The target is a fluoroacetyl-CoA-specific thioesterase-like domain-containing protein from Vagococcus, possibly just one domain of it. The site is a surface of β-strands and adjoining loops, where hydrophobic side chains lie among several acidic ones.

Target sequence: MEISKVFIVKPEETAEFVGSGGLQVLATPMLIAYIENVCFEWLENELQDNETSVGVHIEVSHLKPTKVSEKVNIVVDIIEKTDRKATFECAAFQGEELIGTANHKRVIVDQSSFLKKL

Starting design, a 91-residue minibinder: DEDEDEDLDEEELEEIEDAVDRVIRVAISMRRRIARYGFGSLPRLFRRILAWLRKKLRNPDIRRRVARELRALGLTEELEFLEEILRELDQ

Predicted starting complex, target first:
Amino acid sequence: MEISKVFIVKPEETAEFVGSGGLQVLATPMLIAYIENVCFEWLENELQDNETSVGVHIEVSHLKPTKVSEKVNIVVDIIEKTDRKATFECAAFQGEELIGTANHKRVIVDQSSFLKKL
Amino acid sequence: DEDEDEDLDEEELEEIEDAVDRVIRVAISMRRRIARYGFGSLPRLFRRILAWLRKKLRNPDIRRRVARELRALGLTEELEFLEEILRELDQ
Repeated sequence: MEISKVFIVKPEETAEFVGSGGLQVLATPMLIAYIENVCFEWLENELQDNETSVGVHIEVSHLKPTKVSEKVNIVVDIIEKTDRKATFECAAFQGEELIGTANHKRVIVDQSSFLKKL
Repeated sequence: DEDEDEDLDEEELEEIEDAVDRVIRVAISMRRRIARYGFGSLPRLFRRILAWLRKKLRNPDIRRRVARELRALGLTEELEFLEEILRELDQ
């Protein structure tokens, strides 16, 4: 199953702004956030009201920089979903140009129980 | 092959070299991913990534440089993987 979402790079999402680099291009941590957002939102729709998910692993290759105001299409393939976890393969595109890839894992938790353990 | 590089201006060469780097990184990653999942369980998204690879490898400047770099690095399995993609282009 494949899902996607388009993001437009904001000035607050650049490496220079967030402090992860010196250039006004999409920061790698923000690319990661886009990817996690797509996976998270899909998984939320699959879960019970008392459940949510937390990210526990991401491996990303940021292959090509993107400027402010440019579009990034995040595409996610759901590889595995059980009652306890989900695994995703992800890619980022600008048009047909591949700008990033990722593998992401999330764990499904009960919201109140998880917060109580903190 | 070196003589063909003299026909590219500096901006064109930089674009080619950037594309070569990305293709090599994707080839390494794709081979590792395929080993993890097996061909029978290959995620659908990977077909889009393979299509991207095929498109880049249609450029002979990219293809030649990628092959040269992979051979120099001893990455023979990645080179064989990309050669398989190219054979599909000839069909």

Every structure and effect described here is computed, and none rests on a binding measurement. At the start, binder helix 2 runs from target L63 and K64 across to E89 and I79, while helix 3 covers target V75, A91, F93 and L98. Each variant is made from, and compared with, the best design so far, called the template. Mutations always refer to the binder.

## Variant 1

V26A with L45V is predicted to be neutral. In helix 2, alanine only grazes target L63 and L98, which valine rested against. In helix 3, V45 stays by target V75, C90 and A91, adding E89 but losing F93 and a backbone hydrogen bond to D77. Binder R25 and R33 gain hydrogen bonds, which may offset the losses. The template is unchanged.

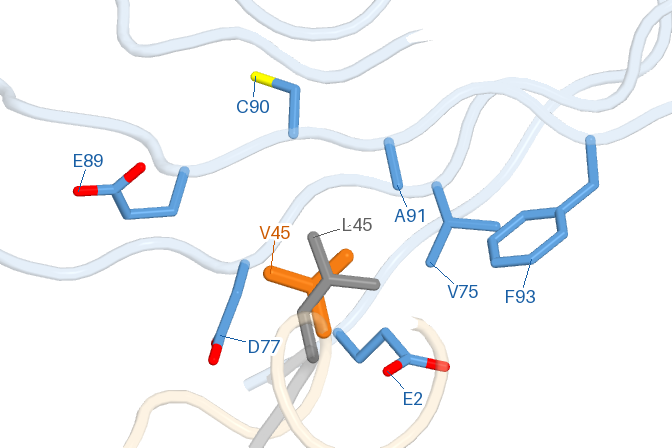
L45V near target V75, D77, A91 and F93, with the old side chain gray, the new one orange and target residues blue. The close-ups each come from a single predicted structure, whose polar contacts are dashed; the discussion ignores those that don't recur across predictions.

## Variant 2

L53M and K55R, both in helix 3, leave predicted binding about the same. Neither residue at 53 holds a contact with the target. R55 preserves the salt bridge to target E96 and adds a hydrogen bond to its backbone, without evident benefit. Neither mutation is kept.

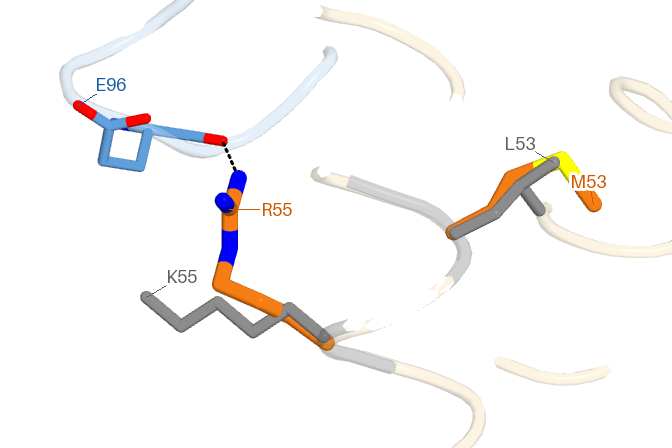
K55R and L53M, with target E96.

## Variant 3

F46I with K55R gives a large predicted loss. The complex cannot be modelled reliably, so the new contacts are unknown. Since K55R was tolerated in variant 2, suspicion falls on replacing helix 3's F46, whose ring lies against target E89, with a smaller, branched side chain.

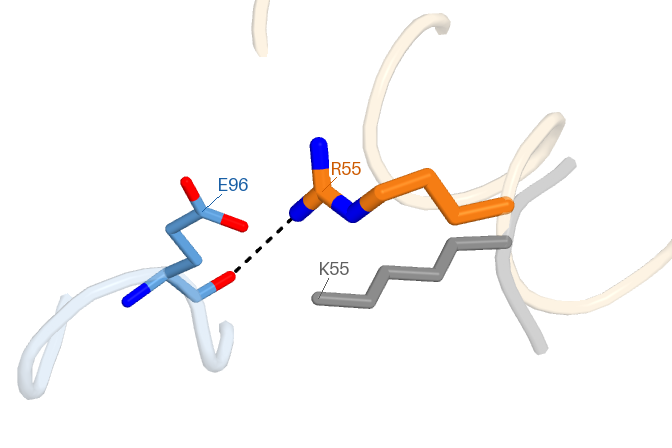
K55R, with target E96.

## Variant 4

With R22N, R32Y, P43D and R44L, predicted binding is much weaker. N22 gives up the salt bridge to target E97, and Y32 the one to E59. In the loop, D43 puts a negative charge beside target D77, where proline fitted against D77 and I79. Residues 44 and 45 both lose their backbone hydrogen bonds to D77. Stripping three arginines and adding an acid probably suits this acidic surface poorly.

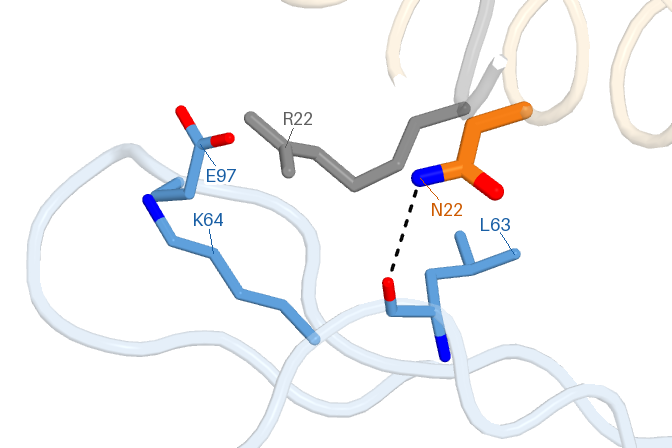
R22N, with target L63, K64 and E97.

## Variant 5

M30V together with L45V is expected to enhance affinity. M30 in helix 2 had no lasting target contact, whereas V30 sits against target T101. V45 nestles among target V75, V76, E89, C90 and A91, this time retaining the backbone hydrogen bond to D77. Binder I49 also reaches T101, although R32 and Y37 lose contacts. Compact valines may let both helices settle against the strands. This variant becomes the template.

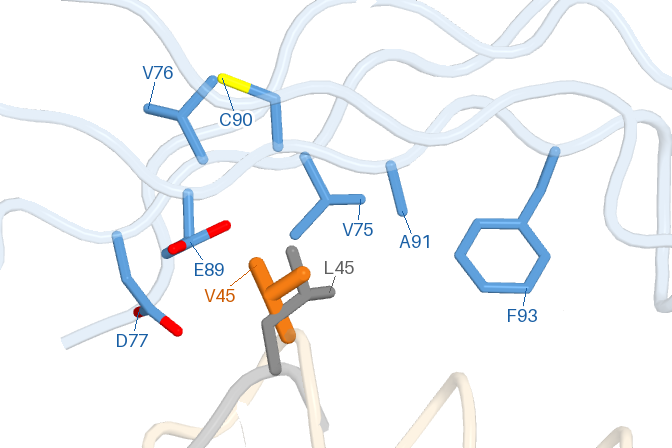
L45V, with target V75, V76, D77, E89, C90, A91 and F93.

## Variant 6

The combination of D21R, R22H, V26A and R44S is predicted to be beneficial. H22 trades the salt bridge to target E97 for a hydrogen bond to the L98 backbone, and stays against K64 without arginine's like charge. S44 replaces a salt bridge to target E2 with a hydrogen bond. A26 only brushes L63 and L98, and R21 has no stable contact. Binder R25 and R33 gain hydrogen bonds to the target L63 backbone and T101, perhaps because smaller side chains let helix 2 approach. No single mutation can be credited, and all four pass into the new template.

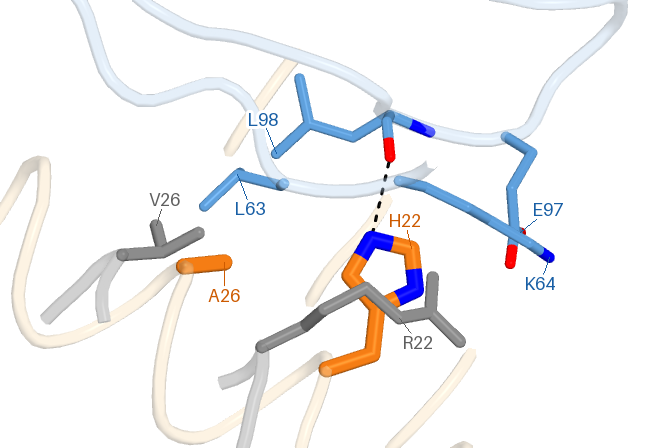
R22H and V26A, with target L63, K64, E97 and L98.

## Variant 7

A26V, P43R, V45N and K56R make what is expected to be a much weaker binder. No dependable model of the complex emerges. A plausible cause is polar asparagine in the largely hydrophobic patch at target V75, C90 and A91, but losing the rigid loop proline could also matter.

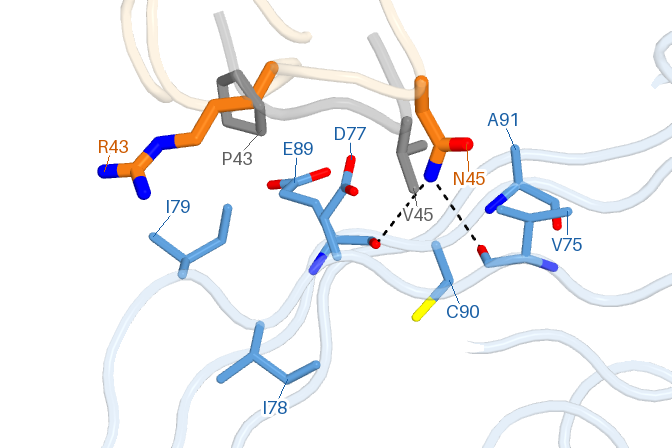
V45N and P43R, with target V75, D77, I79, E89, C90 and A91.

## Variant 8

S29A plus F46L is predicted to be strongly deleterious. Alanine lacks the hydroxyl with which S29, in helix 2, hydrogen-bonds to target T101. L46 still touches target E89, but the binder moves: H22 leaves K64 and L98, and R25 loses its bond to the H62 backbone. A new salt bridge from binder E15 to target K64 apparently cannot compensate.

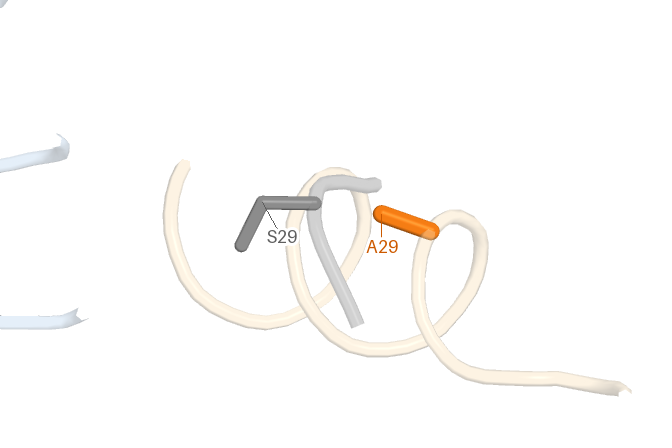
S29A, with the old binder laid onto the new pose.

## Variant 9

V23P, S29A, R33A and K55R are expected to reduce affinity sharply. The two alanines remove both hydrogen bonds to target T101, along with R33's salt bridge to E89 and its bond to the A102 backbone. Position 23 has no regular target contact, but proline may distort helix 2, and nearby R25 loses its bonds to the target backbone. R55 still pairs with target E96.

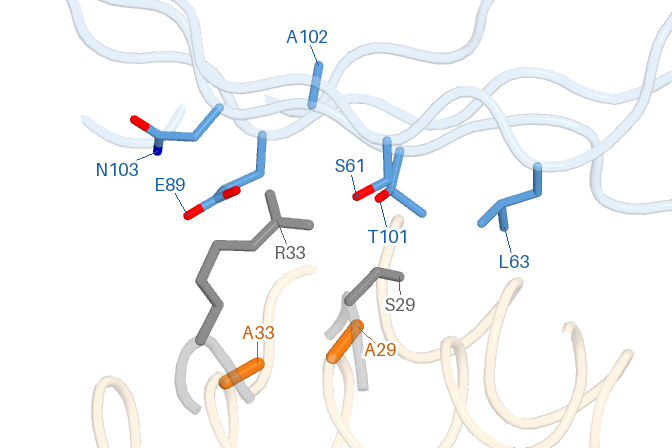
R33A and S29A, with target S61, L63, E89, T101, A102 and N103.

## Variant 10

Predicted binding is far weaker with S29T, Y37P, W52F and K55R. Despite its hydroxyl, T29 fails to hold target T101. Proline at 37, in helix 2, forfeits tyrosine's contact with target I79 and hydrogen bond to E89. In helix 3, F52 lacks the indole NH that could bond to target E97, and no longer reaches L98. R55 keeps hold of E96, but the binder is displaced.

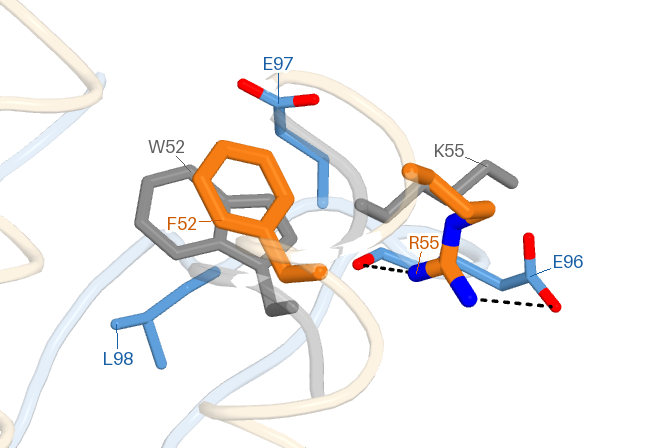
W52F and K55R, with target E96, E97 and L98.

## Variant 11

R25L, P43H, S44H and R48Y bring a large predicted loss. Leucine cannot reproduce R25's hydrogen bonds to the backbone of target H62 and L63. Y48 still lies against target V75 and F93, but has a hydrogen bond to E2 in place of a salt bridge. The histidines add bonds to target D77 and the V76 backbone, which seemingly do not repay the loss of two arginines.

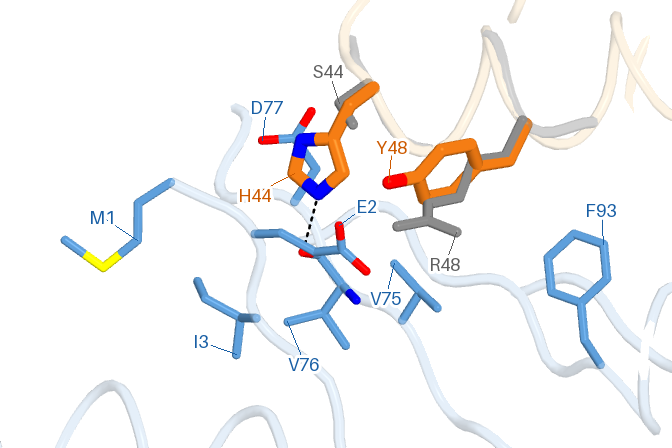
R48Y and S44H, with target E2, V75, V76, D77 and F93.

## Variant 12

H22R paired with K55R is expected to be a far weaker binder. R22 touches target L63 instead of K64 and L98, the binder repositions, and R25 lets go of H62 and L63. R55 forms salt bridges to both target E96 and E97. As K55R was tolerated earlier, H22R is the likelier cause, even though arginine occupied this position in previous templates.

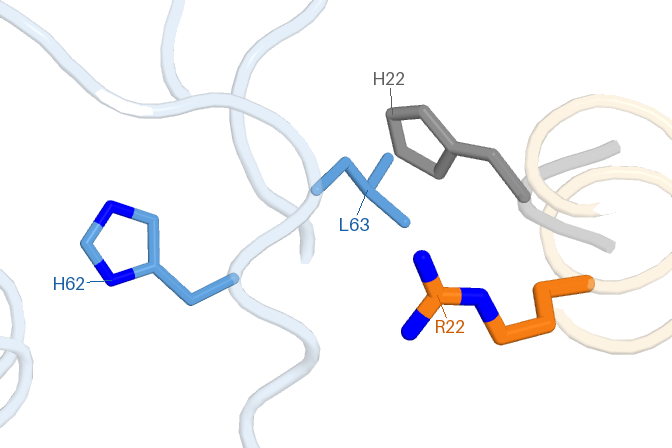
H22R, with target H62 and L63 and the old binder laid onto the new pose.

## Variant 13

The set S29A, S44R, F46L and R47Q is predicted to be highly deleterious. A29 loses the hydrogen bond to target T101, and R44 the one to E2. L46 remains against target E89, while neither residue at 47 engages the target. The binder moves and H22 disengages, as in variant 8, which points to the shared S29A and F46L without separating them.

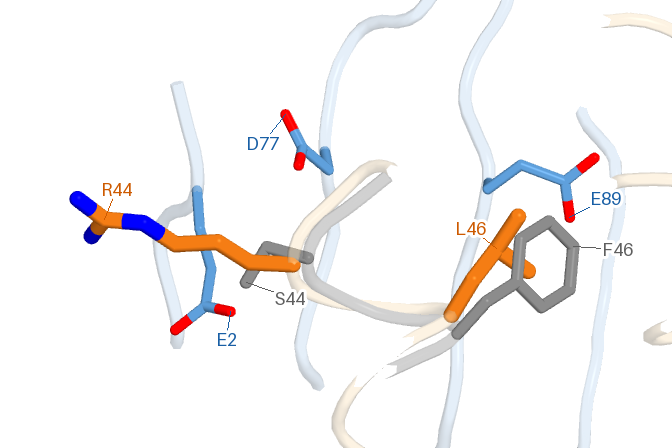
S44R and F46L, with target E2, D77 and E89.

## Variant 14

H22R with I62V is expected to reduce affinity greatly. Binder position 62, in helix 4, makes no persistent target contact with either residue. Again R22 lies against target L63, and R25 loses its hold there as the binder moves. The repeat of variant 12's pattern suggests that H22 helps set the placement of helix 2 in this template.

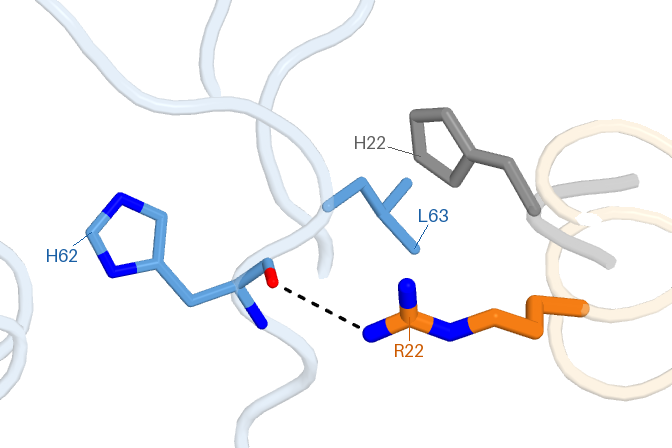
H22R, with target H62 and L63 and the old binder laid onto the new pose.

## Variant 15

Predicted binding is weaker with H22R, A26V, V30M and S44R, all returns to starting residues. In a changed orientation, R22 meets target L63, V26 meets T101 and M30 meets E89. R44 loses the hydrogen bond to target E2, and R25 comes away from H62 and L63. The contacts do not explain why this loss is milder than in variants 12 and 14.

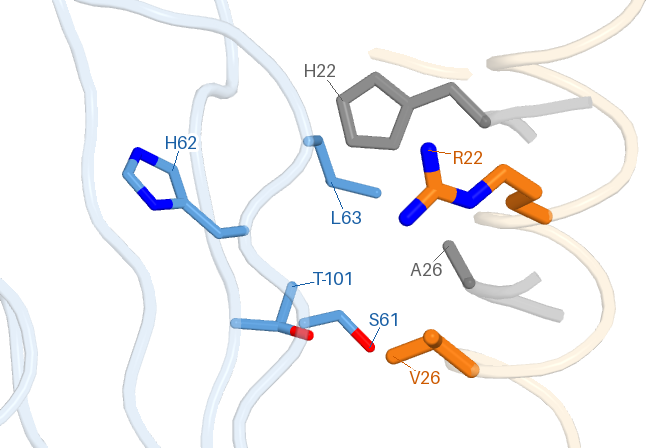
H22R and A26V, with target S61, H62, L63 and T101 and the old binder laid onto the new pose.

## Variant 16

For R33N with F46I, the predicted loss is large. Short, uncharged asparagine makes none of arginine's links to target E89, T101 and A102. I46 still touches E89, yet the binder is reoriented, and H22 and R25 lose hydrogen bonds to the target backbone. F46I also featured in variant 3, so either mutation could be responsible.

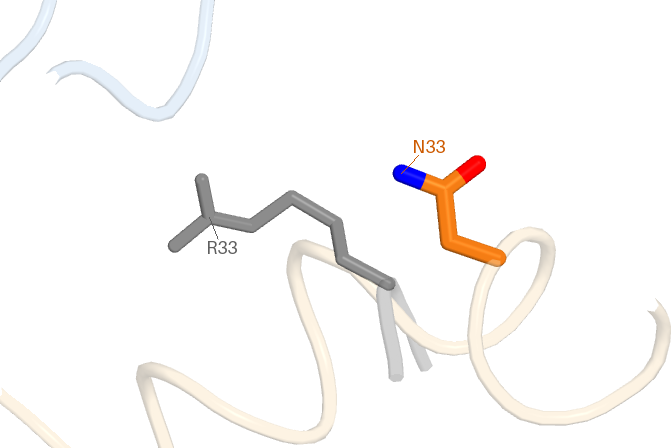
R33N, with the old binder laid onto the new pose.

## Variant 17

R25P, A26I, R33M and R48H are expected to give a much weaker binder. P25 loses the bonds to the target H62 and L63 backbone and may bend helix 2. M33 merely skims target E89, and H48 swaps the E2 salt bridge for a hydrogen bond while leaving V75. I26 fits against target L63 and L98, but binder S29 and V30 detach from T101. The lost polar contacts probably outweigh the added hydrophobic ones.

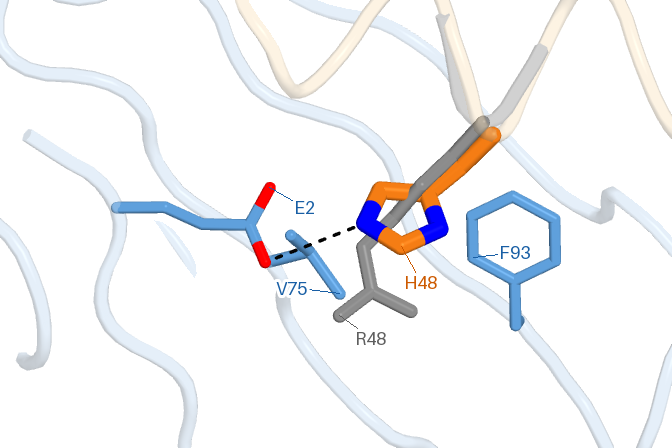
R48H, with target E2, V75 and F93.

## The resulting design

The best design is variant 6, which carries D21R, R22H, V26A, M30V, R44S and L45V. Its interface is modelled with confidence, and predicted binding is much stronger than for the starting design.

Final sequence: DEDEDEDLDEEELEEIEDAVRHVIRAAISVRRRIARYGFGSLPSVFRRILAWLRKKLRNPDIRRRVARELRALGLTEELEFLEEILRELDQ

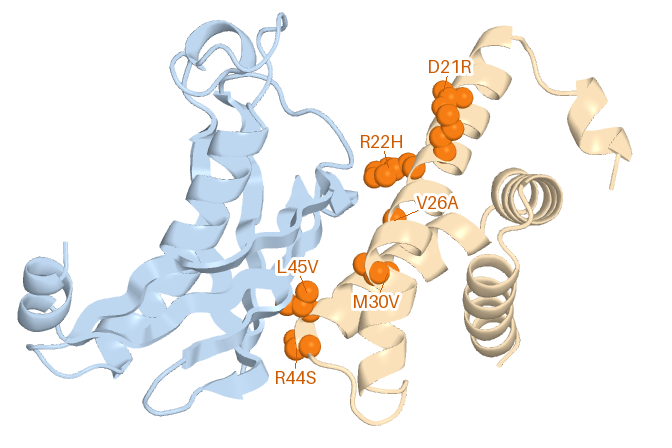
The whole final complex, with the target pale blue, the binder pale orange and side chains that differ from the start as orange spheres.

## What the target wants

Mutations always came in groups, so preferences at single positions are inferences. On helix 2, the predictions favor hydrogen-bonding side chains: H22 for the target L98 backbone, R25 for the H62 and L63 backbone, S29 for T101, and R33 for E89, T101 and A102. Small A26 and V30 sit between them, and Y37 covers target I79 and E89.

From the loop into helix 3, they favor P43 beside target D77, S44 at E2, and compact hydrophobic V45 in the patch around V75 and A91. Aromatic F46 and W52 lie against target E89 and L98 respectively, with I49 at A91 and L98. Positive R48, K55 and K56 pair with target E2, E96 and E97.

The predictions argue against proline within helix 2, an acid beside target D77, a polar residue at 45, aliphatic replacements for F46, and giving up H22, R25, S29 or R33 in this design. Extra contacts alone, such as those from K55R, bring no evident predicted gain.